Substitutions in a nanobody designed against NADH dehydrogenase [ubiquinone] 1 alpha subcomplex subunit 5

Target sequence (Boreoeutheria): MAGLLKKTTGLVGLAVCESPHKRLRILYTKILHVVQQMPKSAAYRKYTEQITNEKLSMVKVESDVKKLEDQLQGGQIEEVILQAENELSWQEK

Starting nanobody: QVKLQESGGGLVQPGGSLRLSCASSVPISSLALMGWYRQAPGKQRELVAGILIGGLIIYADSVKGRFTISRDDAKNTVFLQMNSLTTEDTAVYYCNALEERRGRFVHYWGQGTQVTVSS

In silico complex, binder last:
């Protein structure tokens, strides 16, 4: 197989994302919209806004996917995307 | 109602490692957030690391790259792996959980576990 290179995440069921910055901006923006409907005094809203705004800021300024992964500290960028998807899914239940 | 039990604290030399555990009396898959805070003498309690129910993670800047938060839903336990410890990491470490009830959130705190980094 010496001439064949595969682009995978190496994780079962987790395909490579071609546009991770765009996907994360969409997901984090949706998460913020959901929690902003909660009372401002709700602790979940407070922490989720804090965490999500911090991560969204990183996505907006860091163009290198590998450096972004290191800053977000959630594994490969596709794992970070999955985490955001899971959070939004829980919020929309 | 949610009871949290920390373990894993102790005395360690600079550069050493410790792993903290926090066992929950309820499924952690039902908790909106779990995290670790710490409080050093004379300082305010500060967030060290947090993990939301969906897996989103935040770290304090002072611990990024050295500490790792993780969870094991089957054991109802959250972990904090602390590597490359320095004397600045000396504090009482508290587990915190946030439970959602009918649109309201309730905080629960463990009793705390002492971490001392000293030569």
């Amino acid at each position: 197989m010496a001439g064949l290179l595969k682009k995978t995440t190496g994780l079962v069921g987790l395909a490579v994302c071609e546009s991770p910055h765009k996907r994360l901006r969409i997901l984090y923006t949706k998460i913020l919209h959901v929690v902003q409907q909660m009372p401002k005094s709700a602790a979940y809203r407070k922490y989720t806004e804090q965490i999500t705004n911090e991560k969204l800021s990183m996505v907006k300024v860091e163009s290198d996917v590998k450096k972004l992964e290191d800053q977000l500290q959630g594994g490969q960028i596709e794992e970070v995307i999955l985490q955001a998807e899971n959070e939004l899914s829980w919020q929309e239940k | 109602q949610v009871k949290l039990q920390e373990s894993g604290g102790g005395l360690v030399q600079p550069g050493g490692s410790l792993r903290l555990s926090c066992a929950s009396s309820v499924p952690i898959s039902s908790l909106a957030l779990m995290g670790w805070y710490r409080q050093a003498p004379g300082k305010q309690r500060e967030l060290v690391a947090g993990i939301l129910i969906g897996g989103l993670i935040i770290y304090a800047d002072s611990v990024k790259g050295r500490f790792t938060i993780s969870r094991d839903d089957a054991k109802n336990t959250v972990f904090l792996q602390m590597n490359s410890l320095t004397t600045e990491d000396t504090a009482v470490y508290y587990c915190n959980a946030l439970e959602e009830r009918r649109g309201r959130f309730v905080h629960y705190w463990g009793q705390g576990t002492q971490v001392t980094v000293s030569s």

The site was largely helical, with target Tyr44, Tyr47, Thr48, Ile51 and Trp90 offering surface for packing beside the charged Glu54, Lys55 and Glu87. The nanobody approached it with all three CDR loops and part of its framework. Residues are numbered sequentially along each chain, not by an antibody scheme. All structures and outcomes were computed, and none rests on a binding measurement.

1. Gly55Leu with Phe105His was predicted to be very damaging. Binder Gly55 had grazed target Gln83 and Glu87, while Phe105 had rested against target Ala42 and Tyr44. The mutant could not be placed reliably, and either added bulk in CDR2 or added polarity in CDR3 might have been responsible.

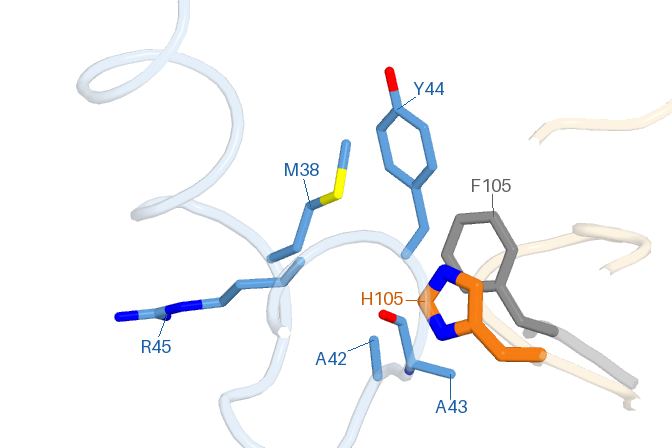
Phe105His overlaid on the earlier pose near target Ala42 and Tyr44, with the old side chain gray, the new orange and target residues blue. Here and below, any dashes link polar atoms that lie close in one sampled model; some don't hold up in repeat predictions, and the text doesn't count them.

2. Leu52Ile with His107Phe scored far below the starting design. Binder Leu52 had lain against target Thr48, Ile51 and Glu87, and His107 against target Ala43. No dependable binding mode emerged, and the effects of the two substitutions could not be separated.

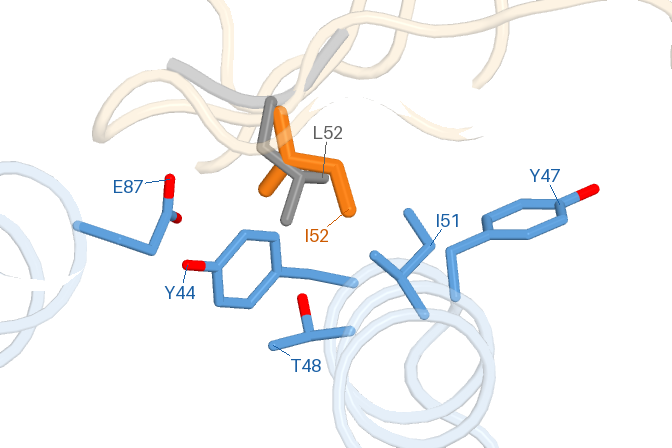
Leu52Ile overlaid on the earlier pose near target Thr48, Ile51 and Glu87.

3. Leu52Phe was predicted to be advantageous and became the working design. The ring kept leucine's partners and also reached target Tyr44 and Tyr47, while binder Ile58 gained target Tyr47 and Phe105 gained target Met38. This broader packing apparently outweighed two lost hydrogen bonds, from binder Tyr37 to target Tyr47 and from the Ile57 backbone to target Lys55.

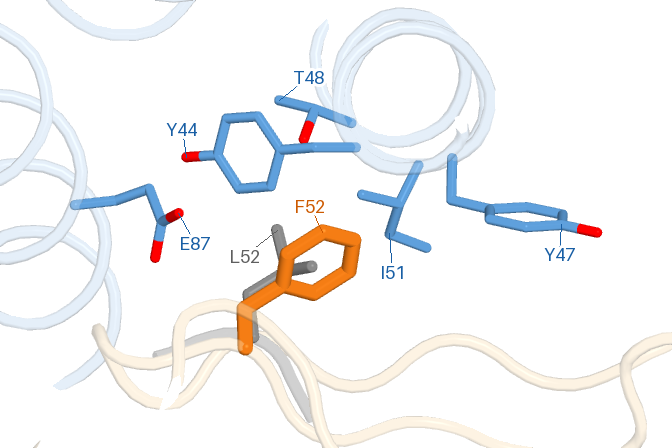
Leu52Phe among target Tyr44, Tyr47, Thr48, Ile51 and Glu87.

4. His107Met was expected to hurt badly. In the working design this CDR3 histidine only brushed target Ala43, yet methionine left the complex without a credible arrangement. So slight a contact did not explain the result.

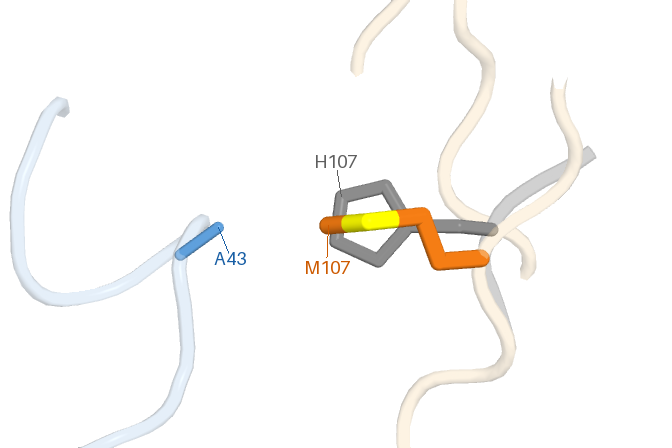
His107Met beside target Ala43.

5. Phe52Leu with Arg101Leu was predicted to bind more weakly than the working design. Binder residues 52 and 58 both lost target Tyr47, and Phe105 traded target Trp90 for Ala42, although the Tyr37 hydrogen bond returned. Neither residue at 101 made steady contact, so reduced packing around position 52 was a plausible but unproven cause.

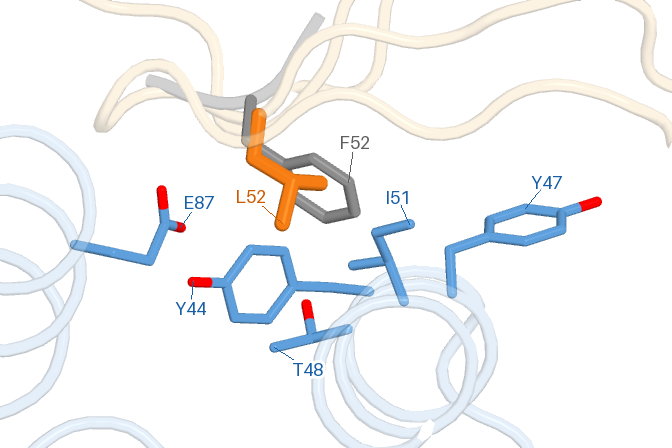
Phe52Leu near target Tyr44, Tyr47, Thr48 and Ile51.

6. Phe52Leu, Ile53Val and Leu56Ile together were predicted to be helpful, and all three entered the working design. Binder residue 52 gave up target Tyr47 and Ile51, and Leu33 also lost Tyr47, but Val53 stayed against target Trp90. Ile56 added target Ile51 and Gln83 to leucine's partners, Lys55 and Glu87. That wider reach may have compensated, although this mutant alone could not assign credit.

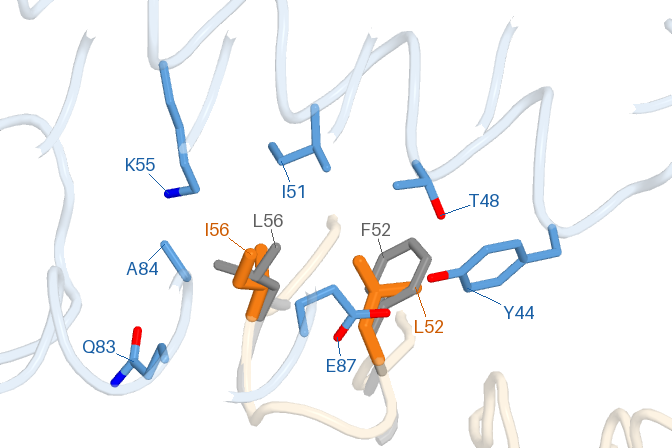
Phe52Leu and Leu56Ile near target Tyr44, Ile51, Gln83 and Glu87.

7. Gly55Asn scored far below the working design. Binder Gly55 had only skimmed target Gln83 and Glu87, but with asparagine the model found no convincing complex. Glycine permits tight turns and occupies little space, and CDR2 may have needed either property here.

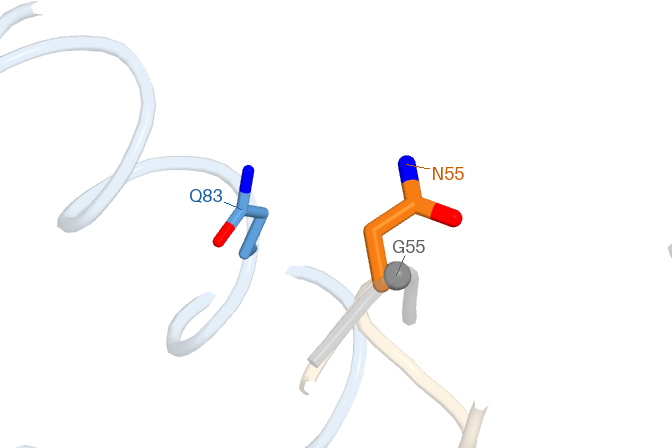
Gly55Asn overlaid on the earlier pose beside target Gln83.

8. The combination of Val53Tyr, Gly54Tyr and Phe105Met was predicted to be severely harmful. Binder Val53 had met target Trp90, the Gly54 backbone had hydrogen-bonded to target Glu87, and Phe105 had covered target Met38, Ala42 and Tyr44. The mutant's position was uncertain. Two adjacent tyrosines could have crowded CDR2, but losing the CDR3 ring might also have mattered.

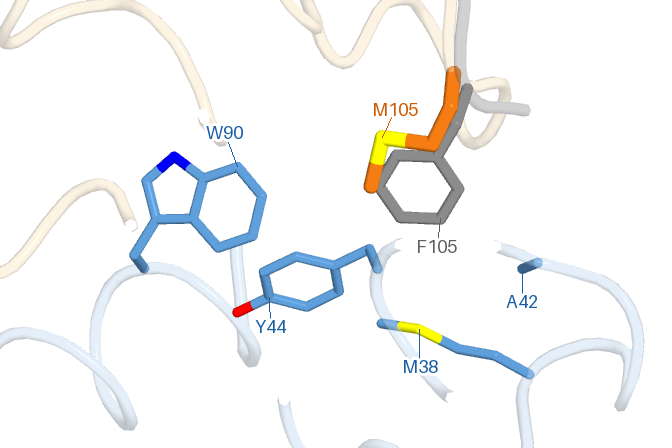
Phe105Met near target Met38, Ala42, Tyr44 and Trp90.

9. Ser30Ile with Val106Ile was expected to help, and both were carried forward. Binder Ile30 came into faint contact with target Trp90, which serine had not steadily reached. Residue 106 had no consistent partner before or after, and Phe105 lost target Ala42. These small differences did not clearly account for the gain.

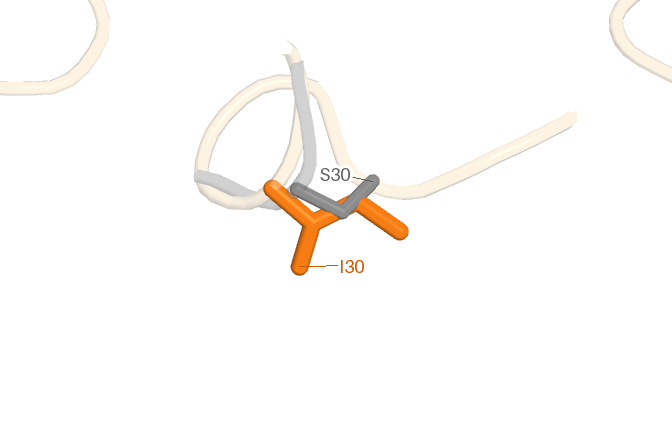
Ser30Ile, with no target residue close enough to be drawn.

10. Ile56Leu was predicted to bind much more weakly. Both binder side chains touched target Ile51, but leucine exchanged target Gln83 for Lys55, while binder Ile58 picked up target Gln50. Because the two isomers differ only in branching, shape seemed to matter here, supporting a role for Ile56 in mutant 6.

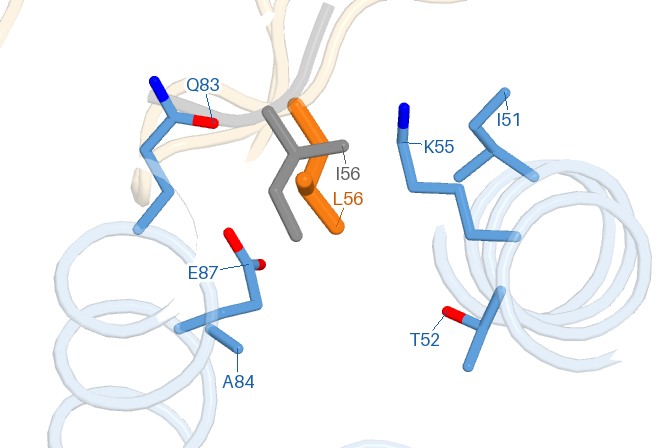
Ile56Leu near target Ile51, Lys55 and Gln83.

11. Leu33Val, in CDR1, scored well below the working design. Valine still met target Tyr47, but binder Leu47 lost its hold on that ring. The shorter side chain may have loosened this hydrophobic cluster. A restored Tyr37 hydrogen bond and extra contacts from binder Ile56 and Phe105 did not compensate.

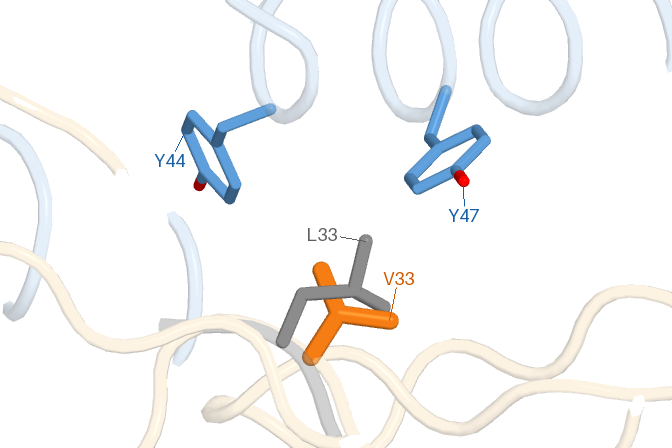
Leu33Val beside target Tyr44 and Tyr47.

12. Leu33Phe was predicted to be highly damaging. The ring touched target Tyr47, as leucine had, but the nanobody shifted on the target. With both a smaller and a larger residue faring poorly, the space beside Tyr47 appeared closely matched to leucine.

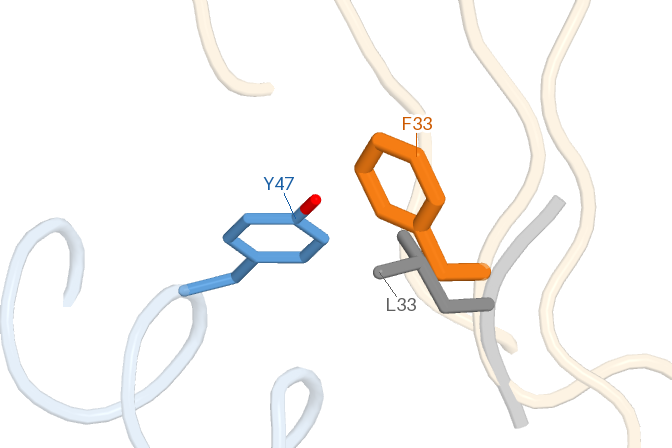
Leu33Phe beside target Tyr47.

13. Gly54Asn, Gly55Phe and Phe105Leu were jointly expected to hurt greatly. They replaced both binder glycines beside target Glu87 and removed the ring lying on target Met38 and Tyr44. No trustworthy complex resulted. Mutant 7 made position 55 a suspect, without clearing the other two.

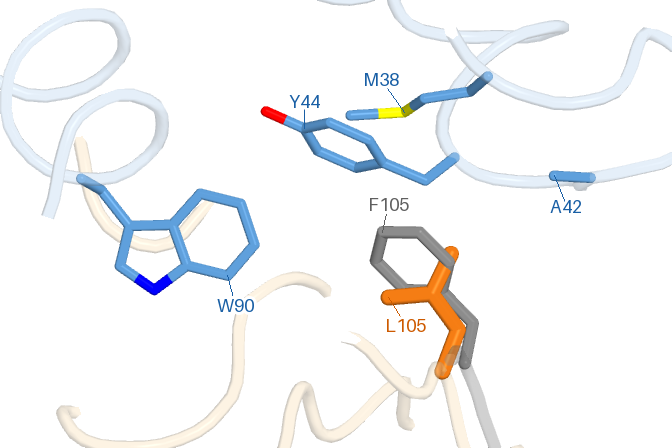
Phe105Leu overlaid on the earlier pose near target Met38 and Tyr44.

14. Phe105His alone was predicted to be very harmful. The smaller, more polar ring left target Met38 and Tyr44 and reached only Ala42. Binder Ile56, Ile58 and Glu100 lost target Ile51, Tyr47 and Trp90, respectively. New hydrogen bonds from binder Tyr37 and the Gly55 backbone did not offset this, suggesting that phenylalanine's hydrophobic face steadied the wider interface.

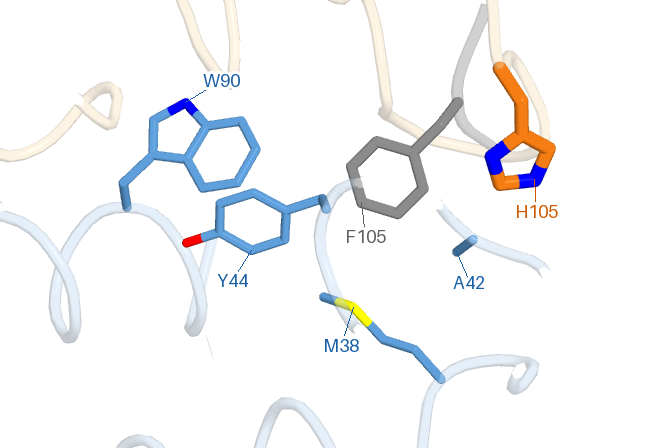
Phe105His near target Met38, Ala42 and Tyr44.

15. Ala32Ser, Leu52Phe and Val53Ser together scored far below the working design. Binder Ala32 had nestled against target Tyr44 and Trp90, Leu52 against Tyr44, Thr48 and Glu87, and Val53 against Trp90. The mutant could not be positioned with confidence. Since Phe52 had helped in an earlier background, the two serines facing aromatic surface were the likelier cause, though neither was tested alone.

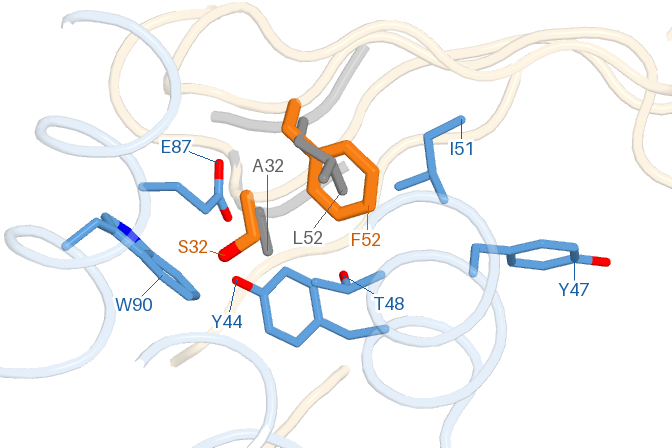
Leu52Phe and Ala32Ser overlaid on the earlier pose near target Tyr44 and Trp90.

16. Gly54Ser was predicted to be strongly damaging, and it left no reliable binding mode. Binder Gly54 had hydrogen-bonded to target Glu87 through its backbone. Serine has the same backbone groups, so even a small side chain probably crowded the contact or disfavored the loop's shape.

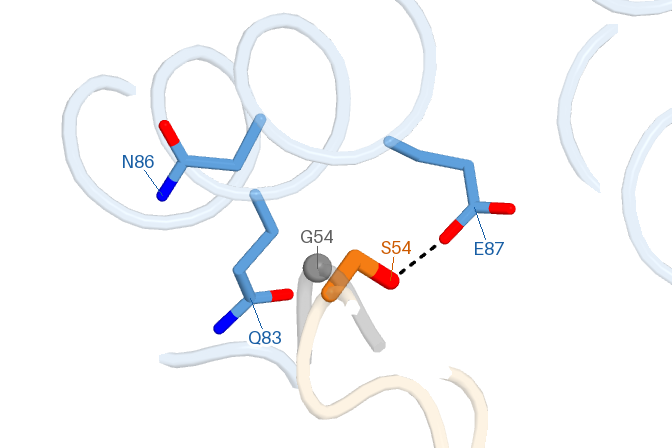
Gly54Ser near target Gln83, Asn86 and Glu87.

The best design was mutant 9, which carried Ser30Ile, Ile53Val, Leu56Ile and Val106Ile. It scored far above the start and had a confidently predicted interface.

Final nanobody: QVKLQESGGGLVQPGGSLRLSCASSVPISILALMGWYRQAPGKQRELVAGILVGGIIIYADSVKGRFTISRDDAKNTVFLQMNSLTTEDTAVYYCNALEERRGRFIHYWGQGTQVTVSS

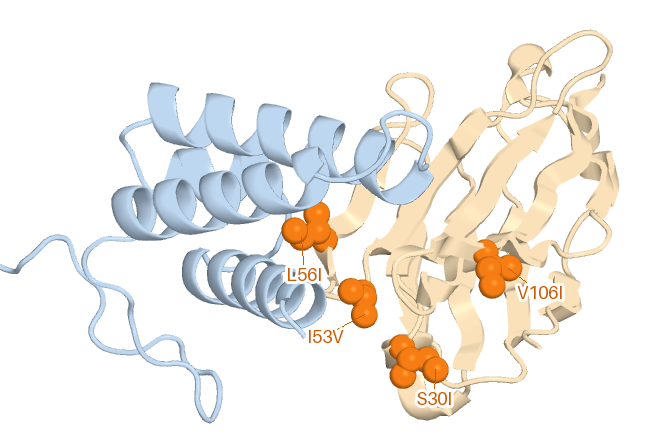
The final complex, with the target pale blue, the binder pale orange and side chains differing from the start as orange spheres.

Overall, the predictions favored closely fitted hydrophobic side chains on this target's aromatic surface. Binder Leu33, flanked by Leu47 and Ile58, suited target Tyr47; Phe105 suited target Met38 and Tyr44; and branched Ile56 suited target Ile51 and Gln83. Binder Ala32 and Val53 lay against target Trp90, and Leu98 against Tyr44. Position 52, over target Tyr44 and Thr48, accepted leucine or phenylalanine depending on its neighbors. Glycine was preferred at binder positions 54 and 55, beside target Glu87. Salt bridges from binder Lys64 to target Glu54 and from Glu100 to target Lys93 completed the modelled interface but were never probed.

The predictions disfavored replacing either glycine, resizing Leu33, or placing leucine at 56, histidine at 105 or methionine at 107. They also argued against trading snug packing for extra hydrogen bonds.